A tryptophan set in a β-strand was the bulkiest landmark of the site on this target, a bacterial protein containing a HicB-like antitoxin domain. The binder was a 91-residue miniprotein. Every structure and binding outcome described here came from computational prediction, and none was measured.

Target sequence: MTYHYTAVIVKCGEWFAGTIKELSGVHTQGKTVEEVKENLKEAISMVIESNLKHFQEIANMMNILKKIWP

Starting binder: SILERLYAYLEEEAEPAPLSRDVRLYVLEKSREDAERLVEELLEEFKEDIEVLFERRRGERYYLYFRFKSDPDRSVTINITKDGPAFIFVQ

Modelled complex:
Amino acid sequence: MTYHYTAVIVKCGEWFAGTIKELSGVHTQGKTVEEVKENLKEAISMVIESNLKHFQEIANMMNILKKIWP
Amino acid sequence: SILERLYAYLEEEAEPAPLSRDVRLYVLEKSREDAERLVEELLEEFKEDIEVLFERRRGERYYLYFRFKSDPDRSVTINITKDGPAFIFVQ
């Protein structure tokens, strides 16, 4: 089963703002709805990549602590 | 609360706009340079309580995502582009 994200796109003056309801930190803007959609795809990838790196750093820290405090 | 202090700070610079029930948006009608300076001032003001989760400069965009240590369920996303206002999303 593939995951589907819900984009909320709202016009703010001459700009559009977008967010992904299912992911924290995935927000962007653009001059058109199409630009916002493309920017959201990029932001999803960047945030997911960052979250994976963050979890790896936490796991490495926990392994160090286990070694020090058996 | 830290969120109330953040809102007070941002509302001196911009009017909030609802993006969704869970996300408040501030649009800073400033040059890129002025928006970056404001972001630096904001980070300095809250530096003891900020945990940066993601920061990237890529081409025409600057993207910053952080949360508050005292209230980790709250986060801020800042997007600055070359030719438009800065967008600050508070969740």

The target's strands presented that tryptophan, Trp15, along with Ala17 and a run of His27, Thr28 and Gln29. A loop supplied Ser24 and Gly25, and a helix offered nonpolar Ala43, Met46 and Val47 beside acidic Glu42 and Glu49. Each candidate carried one or more swaps in the binder and was compared with its parent, the best design up to that point.

## Candidate 1: Leu19Phe/Arg58Val/Asn79Asp

With Leu19Phe/Arg58Val/Asn79Asp, the complex was predicted to be about as stable as before. Phe19 kept the leucine's contacts with target Val10, Ala17 and Thr19 and added Gly18. Val58 gave up a salt bridge to target Glu42, while Asp79 traded hydrogen bonds with target His27 and Gln29 for one with Thr28. Gains and losses may have cancelled, and the starting design remained the parent.

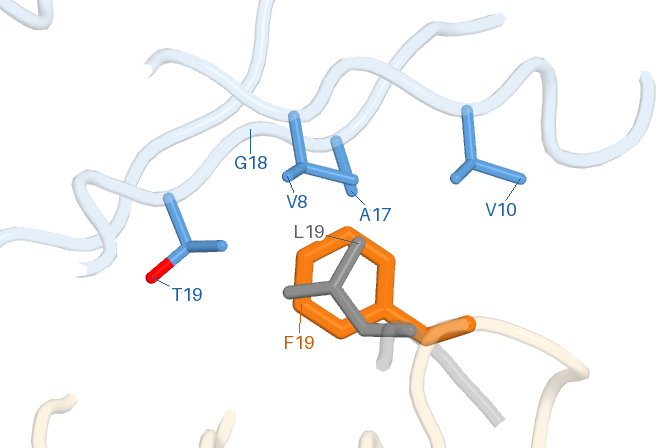
Leu19Phe beside target Val10, Ala17, Gly18 and Thr19, with the old side chain gray, the new one orange and target residues blue. The close-ups each come from a single predicted structure, whose polar contacts are dashed; a bond that most other predictions lack is treated as absent in the text.

## Candidate 2: Val23Tyr

The Val23Tyr variant's predicted binding paralleled the parent's. Valine had rested against target His27, and the larger tyrosine reached Thr19 as well. However, binder Leu19 lost its packing on target Val10, Ala17 and Thr19, suggesting that one side chain had gained at its neighbor's expense. The swap was not kept.

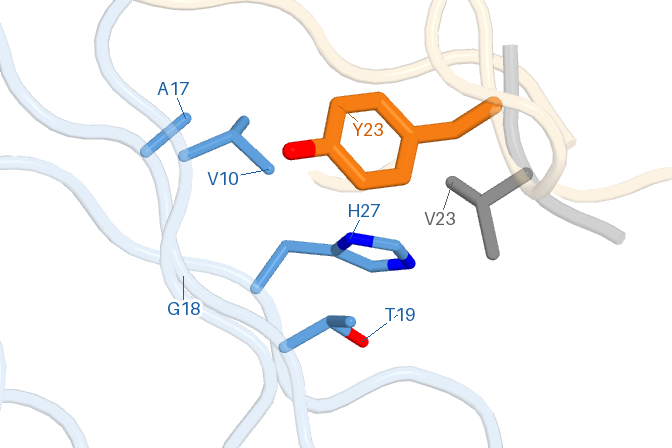
Val23Tyr with target Val10, Ala17, Thr19 and His27.

## Candidate 3: Phe54Asn

When Phe54Asn was introduced, the modelled complex was about as tight as before. The phenylalanine had lain against target Met46 and Ser50, which the small, polar asparagine only grazed. The ring therefore seemed to contribute little overall, although it stayed in the parent.

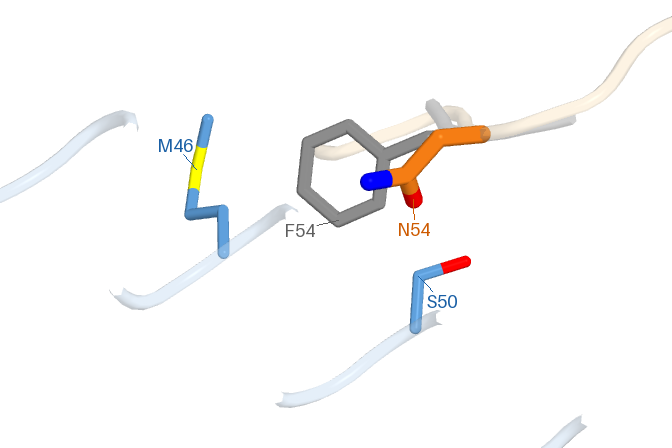
Phe54Asn with target Met46 and Ser50.

## Candidate 4: Arg56Glu

Arg56Glu was neutral for predicted binding. Reversing the charge removed a salt bridge to target Glu49 but preserved packing on Met46. Binder Arg58 then took up contacts with both residues, so this long, flexible neighbor may have covered the loss. The parent was unchanged.

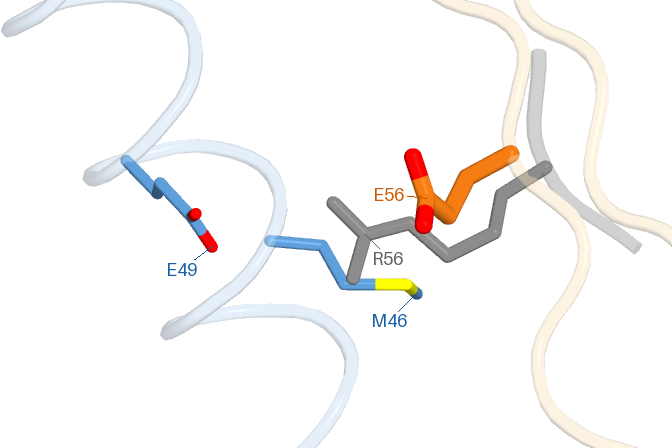
Arg56Glu with target Met46 and Glu49.

## Candidate 5: Phe89Tyr

The binder with Phe89Tyr was expected to bind more avidly than the parent. The ring still lay against target His27 and Thr28, though no longer Ala17, and the residue gained hydrogen bonds to the Thr28 backbone and to Gln29. Tyrosine differs from phenylalanine by just a hydroxyl, which probably paid off because polar partners were within reach. This candidate became the parent.

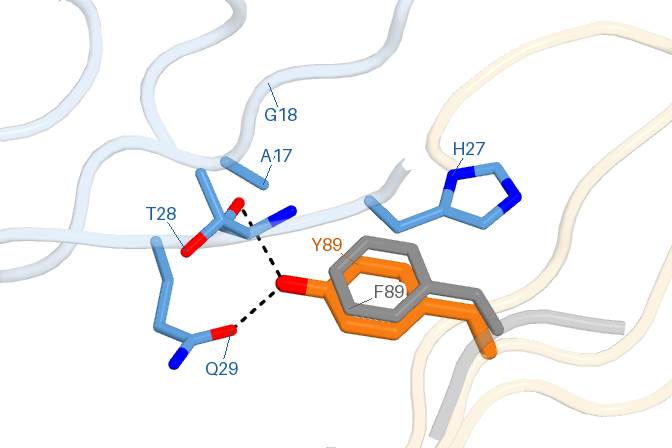
Phe89Tyr with target Ala17, His27, Thr28 and Gln29.

## Candidate 6: Gln91Asn

Following Gln91Asn, the binder was predicted to hold the target about as tightly as the parent. Both amides formed a hydrogen bond to target His27, so shortening the side chain by one carbon apparently mattered little. Gln91 stayed.

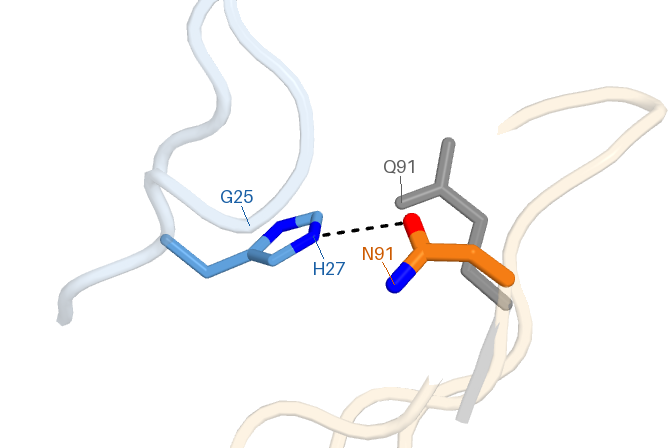
Gln91Asn with target Gly25 and His27.

## Candidate 7: Glu29Asp/Tyr63Phe/Phe87Leu

Once the binder acquired Glu29Asp/Tyr63Phe/Phe87Leu, the computed complex was less stable. Asp29 lost a glancing contact with target Trp15. Phe63 kept target Ala43 but let go of Met46, and Leu87 kept target Gln29 but let go of Trp15. Thinner packing on both helix and strand was a plausible cause, though this candidate could not apportion the blame. None of the swaps was kept.

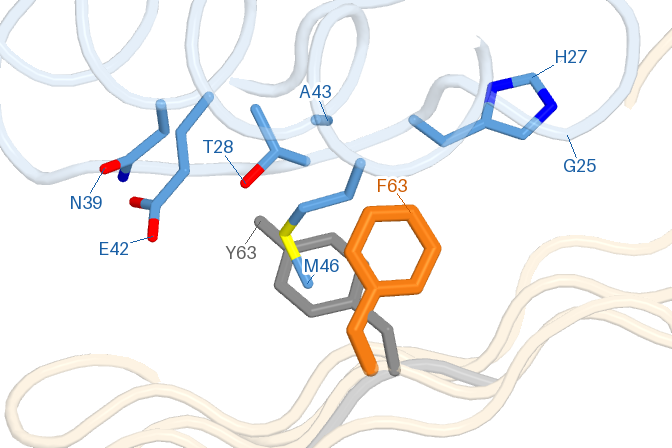
Tyr63Phe with target Gly25, His27, Ala43 and Met46.

## Candidate 8: Phe87Asp

The Phe87Asp variant's predicted binding fell far below the parent's. Phenylalanine had covered target Trp15 and Gln29, whereas the variant could not be placed reliably on the target, leaving its contacts unknown. A small carboxylate is costly to strip of water and was probably a poor substitute for a ring beside tryptophan. Phe87 was retained.

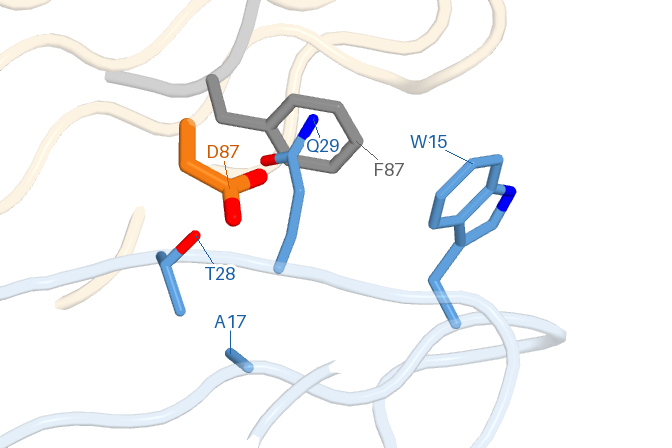
Phe87Asp with target Trp15, Ala17, Thr28 and Gln29.

## Candidate 9: Tyr63Phe/Thr81Val/Tyr89Phe

Introducing Tyr63Phe/Thr81Val/Tyr89Phe made the predicted complex weaker. Phe63 no longer held target Ala43 or Met46, and Phe89 regained target Ala17 but forfeited the hydrogen bonds to Thr28 and Gln29. Val81 met target Trp15, where threonine had only skimmed Gln29. Undoing the helpful swap at binder position 89 likely explained at least part of the decline, and the parent stood.

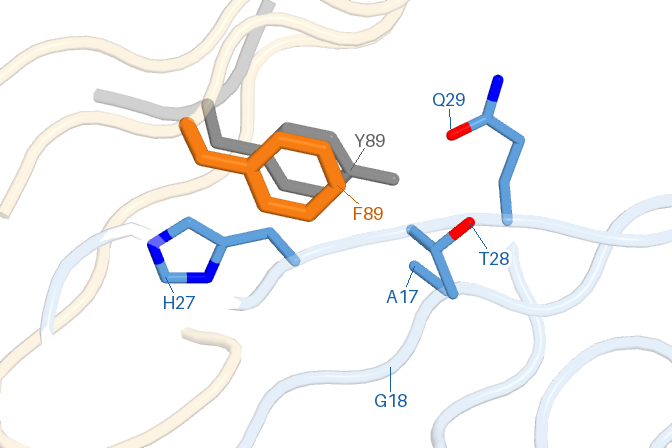
Tyr89Phe with target Ala17, His27, Thr28 and Gln29.

## Candidate 10: Phe87Leu

Phe87Leu was unfavorable for predicted binding. Leucine still touched target Gln29 but did not reach Trp15. This isolated one swap from candidate 7 and showed that it could do harm alone. The penalty was smaller than with aspartate, suggesting that nonpolar character helped and a broad aromatic face helped more. The swap was dropped.

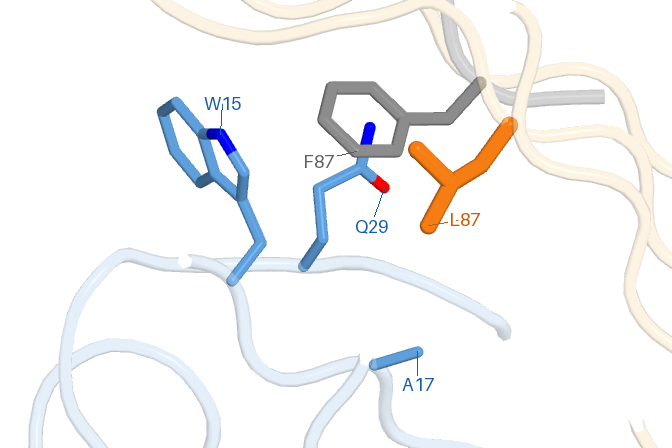
Phe87Leu with target Trp15, Ala17 and Gln29.

## Candidate 11: Tyr63Leu

The binder with Tyr63Leu was expected to bind less avidly than the parent. Tyrosine had nestled against Ala43 and Met46 on the target helix, while leucine merely brushed Met46. Being hydrophobic was apparently not enough without the reach or shape of tyrosine, so Tyr63 stayed.

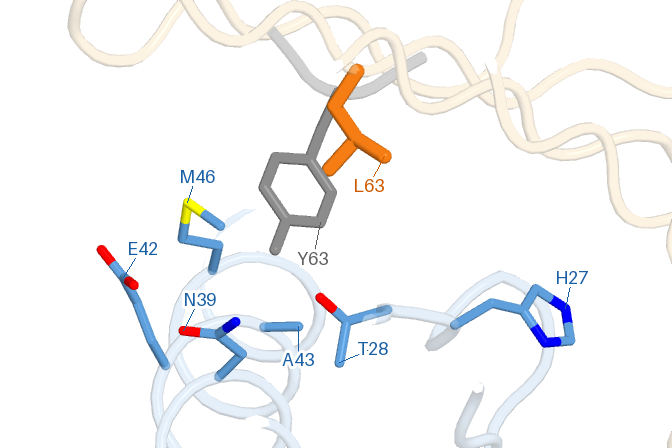
Tyr63Leu with target His27, Thr28, Ala43 and Met46.

## Candidate 12: Arg58Lys/Tyr89Asn/Gln91Leu

Following Arg58Lys/Tyr89Asn/Gln91Leu, the binder was predicted to bind far less tightly. No dependable arrangement of the complex emerged. In the parent, Arg58 had engaged target Glu42 and Met46, Tyr89 had spanned target His27 to Gln29, and Gln91 had bonded to target His27. Losing the tyrosine ring was a reasonable suspect, but its effect was not isolated. All three swaps were discarded.

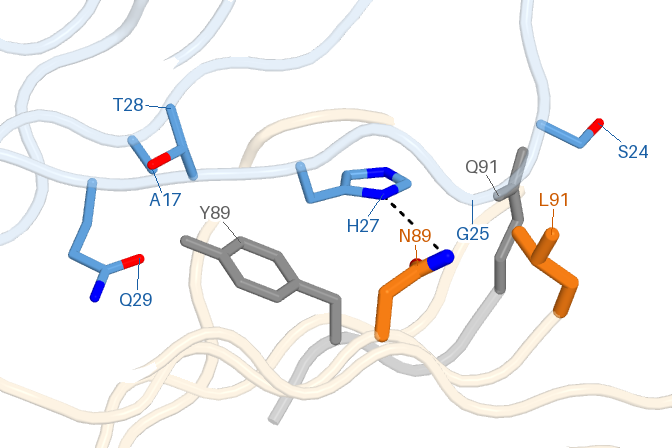
Tyr89Asn/Gln91Leu with target Gly25, His27, Thr28 and Gln29.

## Candidate 13: Arg58Asn/Arg61Ser/Tyr65Ser

With Arg58Asn/Arg61Ser/Tyr65Ser, the complex was computed to be less stable. Asn58 lost the salt bridge to target Glu42 and the packing on Met46, and Ser61 lost a hydrogen bond to target Asn39. Tyr65 had covered target Ser24 and Gly25, but serine scarcely reached Gly25. Shortening three side chains at once may have removed too much contact to compensate for, and the parent was kept.

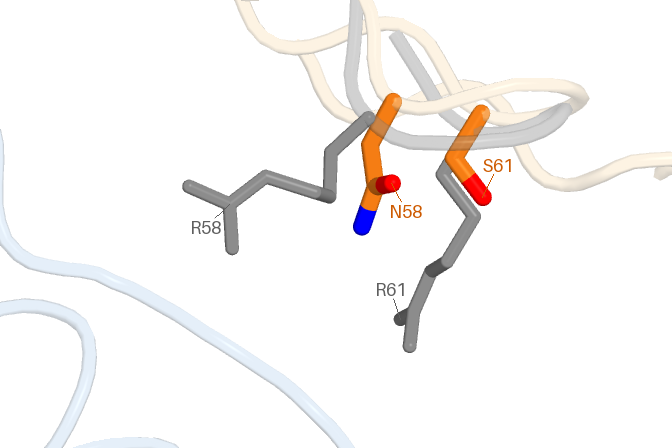
Arg58Asn/Arg61Ser, with the old binder laid onto the new pose and no target residue close enough to draw.

## Candidate 14: Phe54Val

The Phe54Val variant outperformed the parent in predicted binding. Valine kept the contact with target Met46 and exchanged polar Ser50 for nonpolar Val47, while neighboring binder Leu53 gained a backbone hydrogen bond to target Ser50. Since asparagine had been neutral here in an earlier parent, smaller size alone seemed insufficient. A compact, hydrophobic side chain probably fitted the helix best. This candidate became the parent, carrying Tyr89 with it.

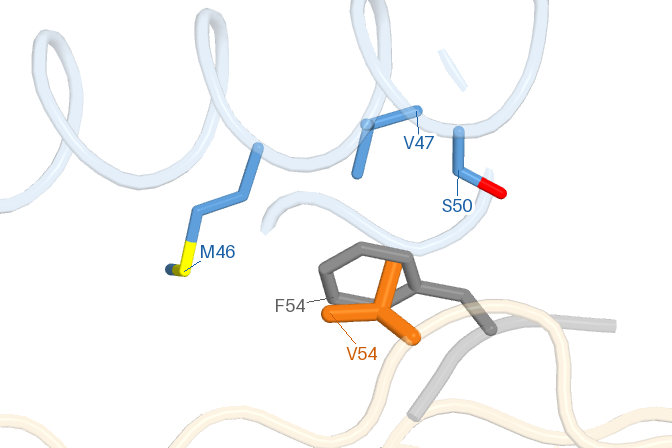
Phe54Val with target Met46, Val47 and Ser50.

## Candidate 15: Asn79Asp

When Asn79Asp was introduced alone, the modelled complex was much weaker. Both residues touched and hydrogen-bonded to target Gln29, and the only contact lost was between binder Arg61 and target Asn39, so the contacts did not explain so large a drop. Partly burying a charge may have been costly. Yet candidate 1 had tolerated this swap, implying that its cost depended on the surrounding sequence. Asn79 stayed.

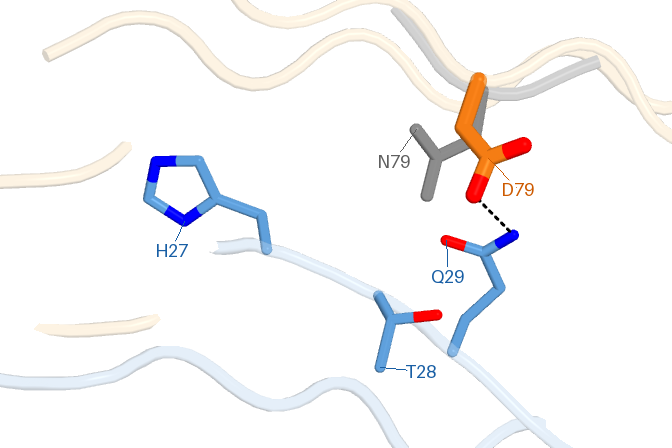
Asn79Asp with target His27, Thr28 and Gln29.

## Candidate 16: Tyr63Arg/Asn79Asp/Tyr89Phe

Tyr63Arg/Asn79Asp/Tyr89Phe was strongly unfavorable for predicted binding. Arg63 kept target His27 and Met46 but lost Gly25 and Ala43, and both it and Asp79 gained hydrogen bonds to target Thr28. Phe89 lost the tyrosine's hydrogen bonds, and salt bridges to target Glu42 and Glu49 disappeared. Asn79Asp alone had already caused a large drop in this parent, so the arginine's share remained uncertain. Nothing was carried forward.

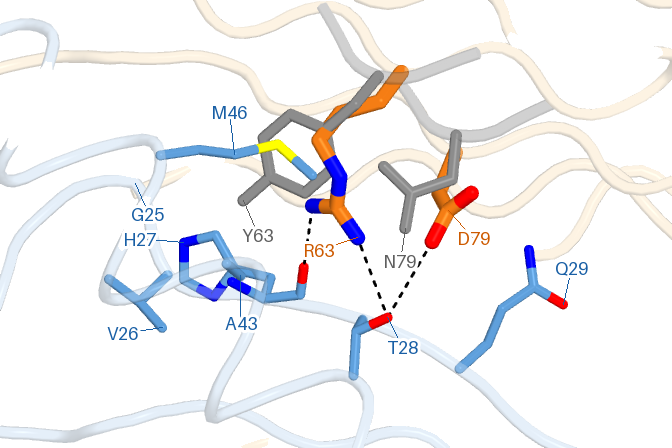
Tyr63Arg/Asn79Asp with target Gly25, His27, Thr28, Gln29, Ala43 and Met46.

## Candidate 17: Ser20Thr/Val27Ile/Pro85Val

The binder with Ser20Thr/Val27Ile/Pro85Val was expected to bind more avidly than the parent. From positions that had made no lasting contact, Thr20 reached target Val8 and Ile27 brushed target Cys12. Val85 settled against target Trp15, which proline had only grazed. Added nonpolar contact along the target's strands plausibly helped, though no single swap could be credited. All three were kept.

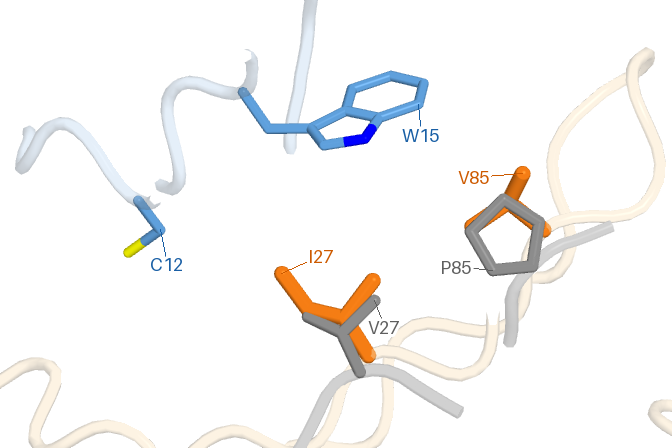
Pro85Val/Val27Ile with target Cys12 and Trp15.

## The best design and what the target favored

Candidate 17 was the best of the series. It carried Ser20Thr/Val27Ile/Phe54Val/Pro85Val/Phe89Tyr, ranked far above the start in predicted binding, and had a confidently modelled interface.

Final binder: SILERLYAYLEEEAEPAPLTRDVRLYILEKSREDAERLVEELLEEFKEDIEVLVERRRGERYYLYFRFKSDPDRSVTINITKDGVAFIYVQ

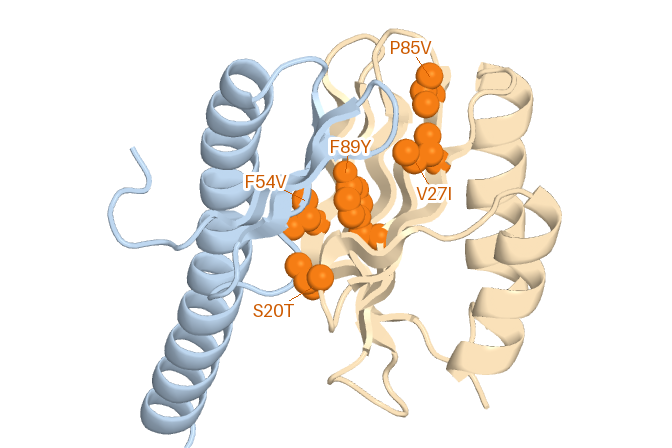
The whole final complex, with the target pale blue, the binder pale orange and side chains that differ from the start as orange spheres.

Along the target's strands, the predictions favored two aromatic binder residues: Phe87 against target Trp15, and Tyr89 lying on target His27 and Thr28 while hydrogen-bonding to Thr28 and Gln29. They also favored a neutral amide at binder position 79 and, as a group, the β-branched Thr20, Ile27 and Val85.

On the target helix, they favored a compact hydrophobic residue at binder position 54 and a tyrosine at 63, which in the final model linked target Ala43 and Met46 to the backbone of Gly25 and His27. Binder arginines paired with target Glu42 and Glu49, and binder Tyr65 covered the target loop. An individual salt bridge appeared dispensable, and binder positions 23 and 91 tolerated the single swaps tried.

The changes to avoid, according to the predictions, were leucine at binder position 63 or 87, loss of the tyrosine at 89, and shortening 58, 61 and 65 together. The costliest single swaps placed aspartate at 87 or, depending on the surrounding sequence, at 79.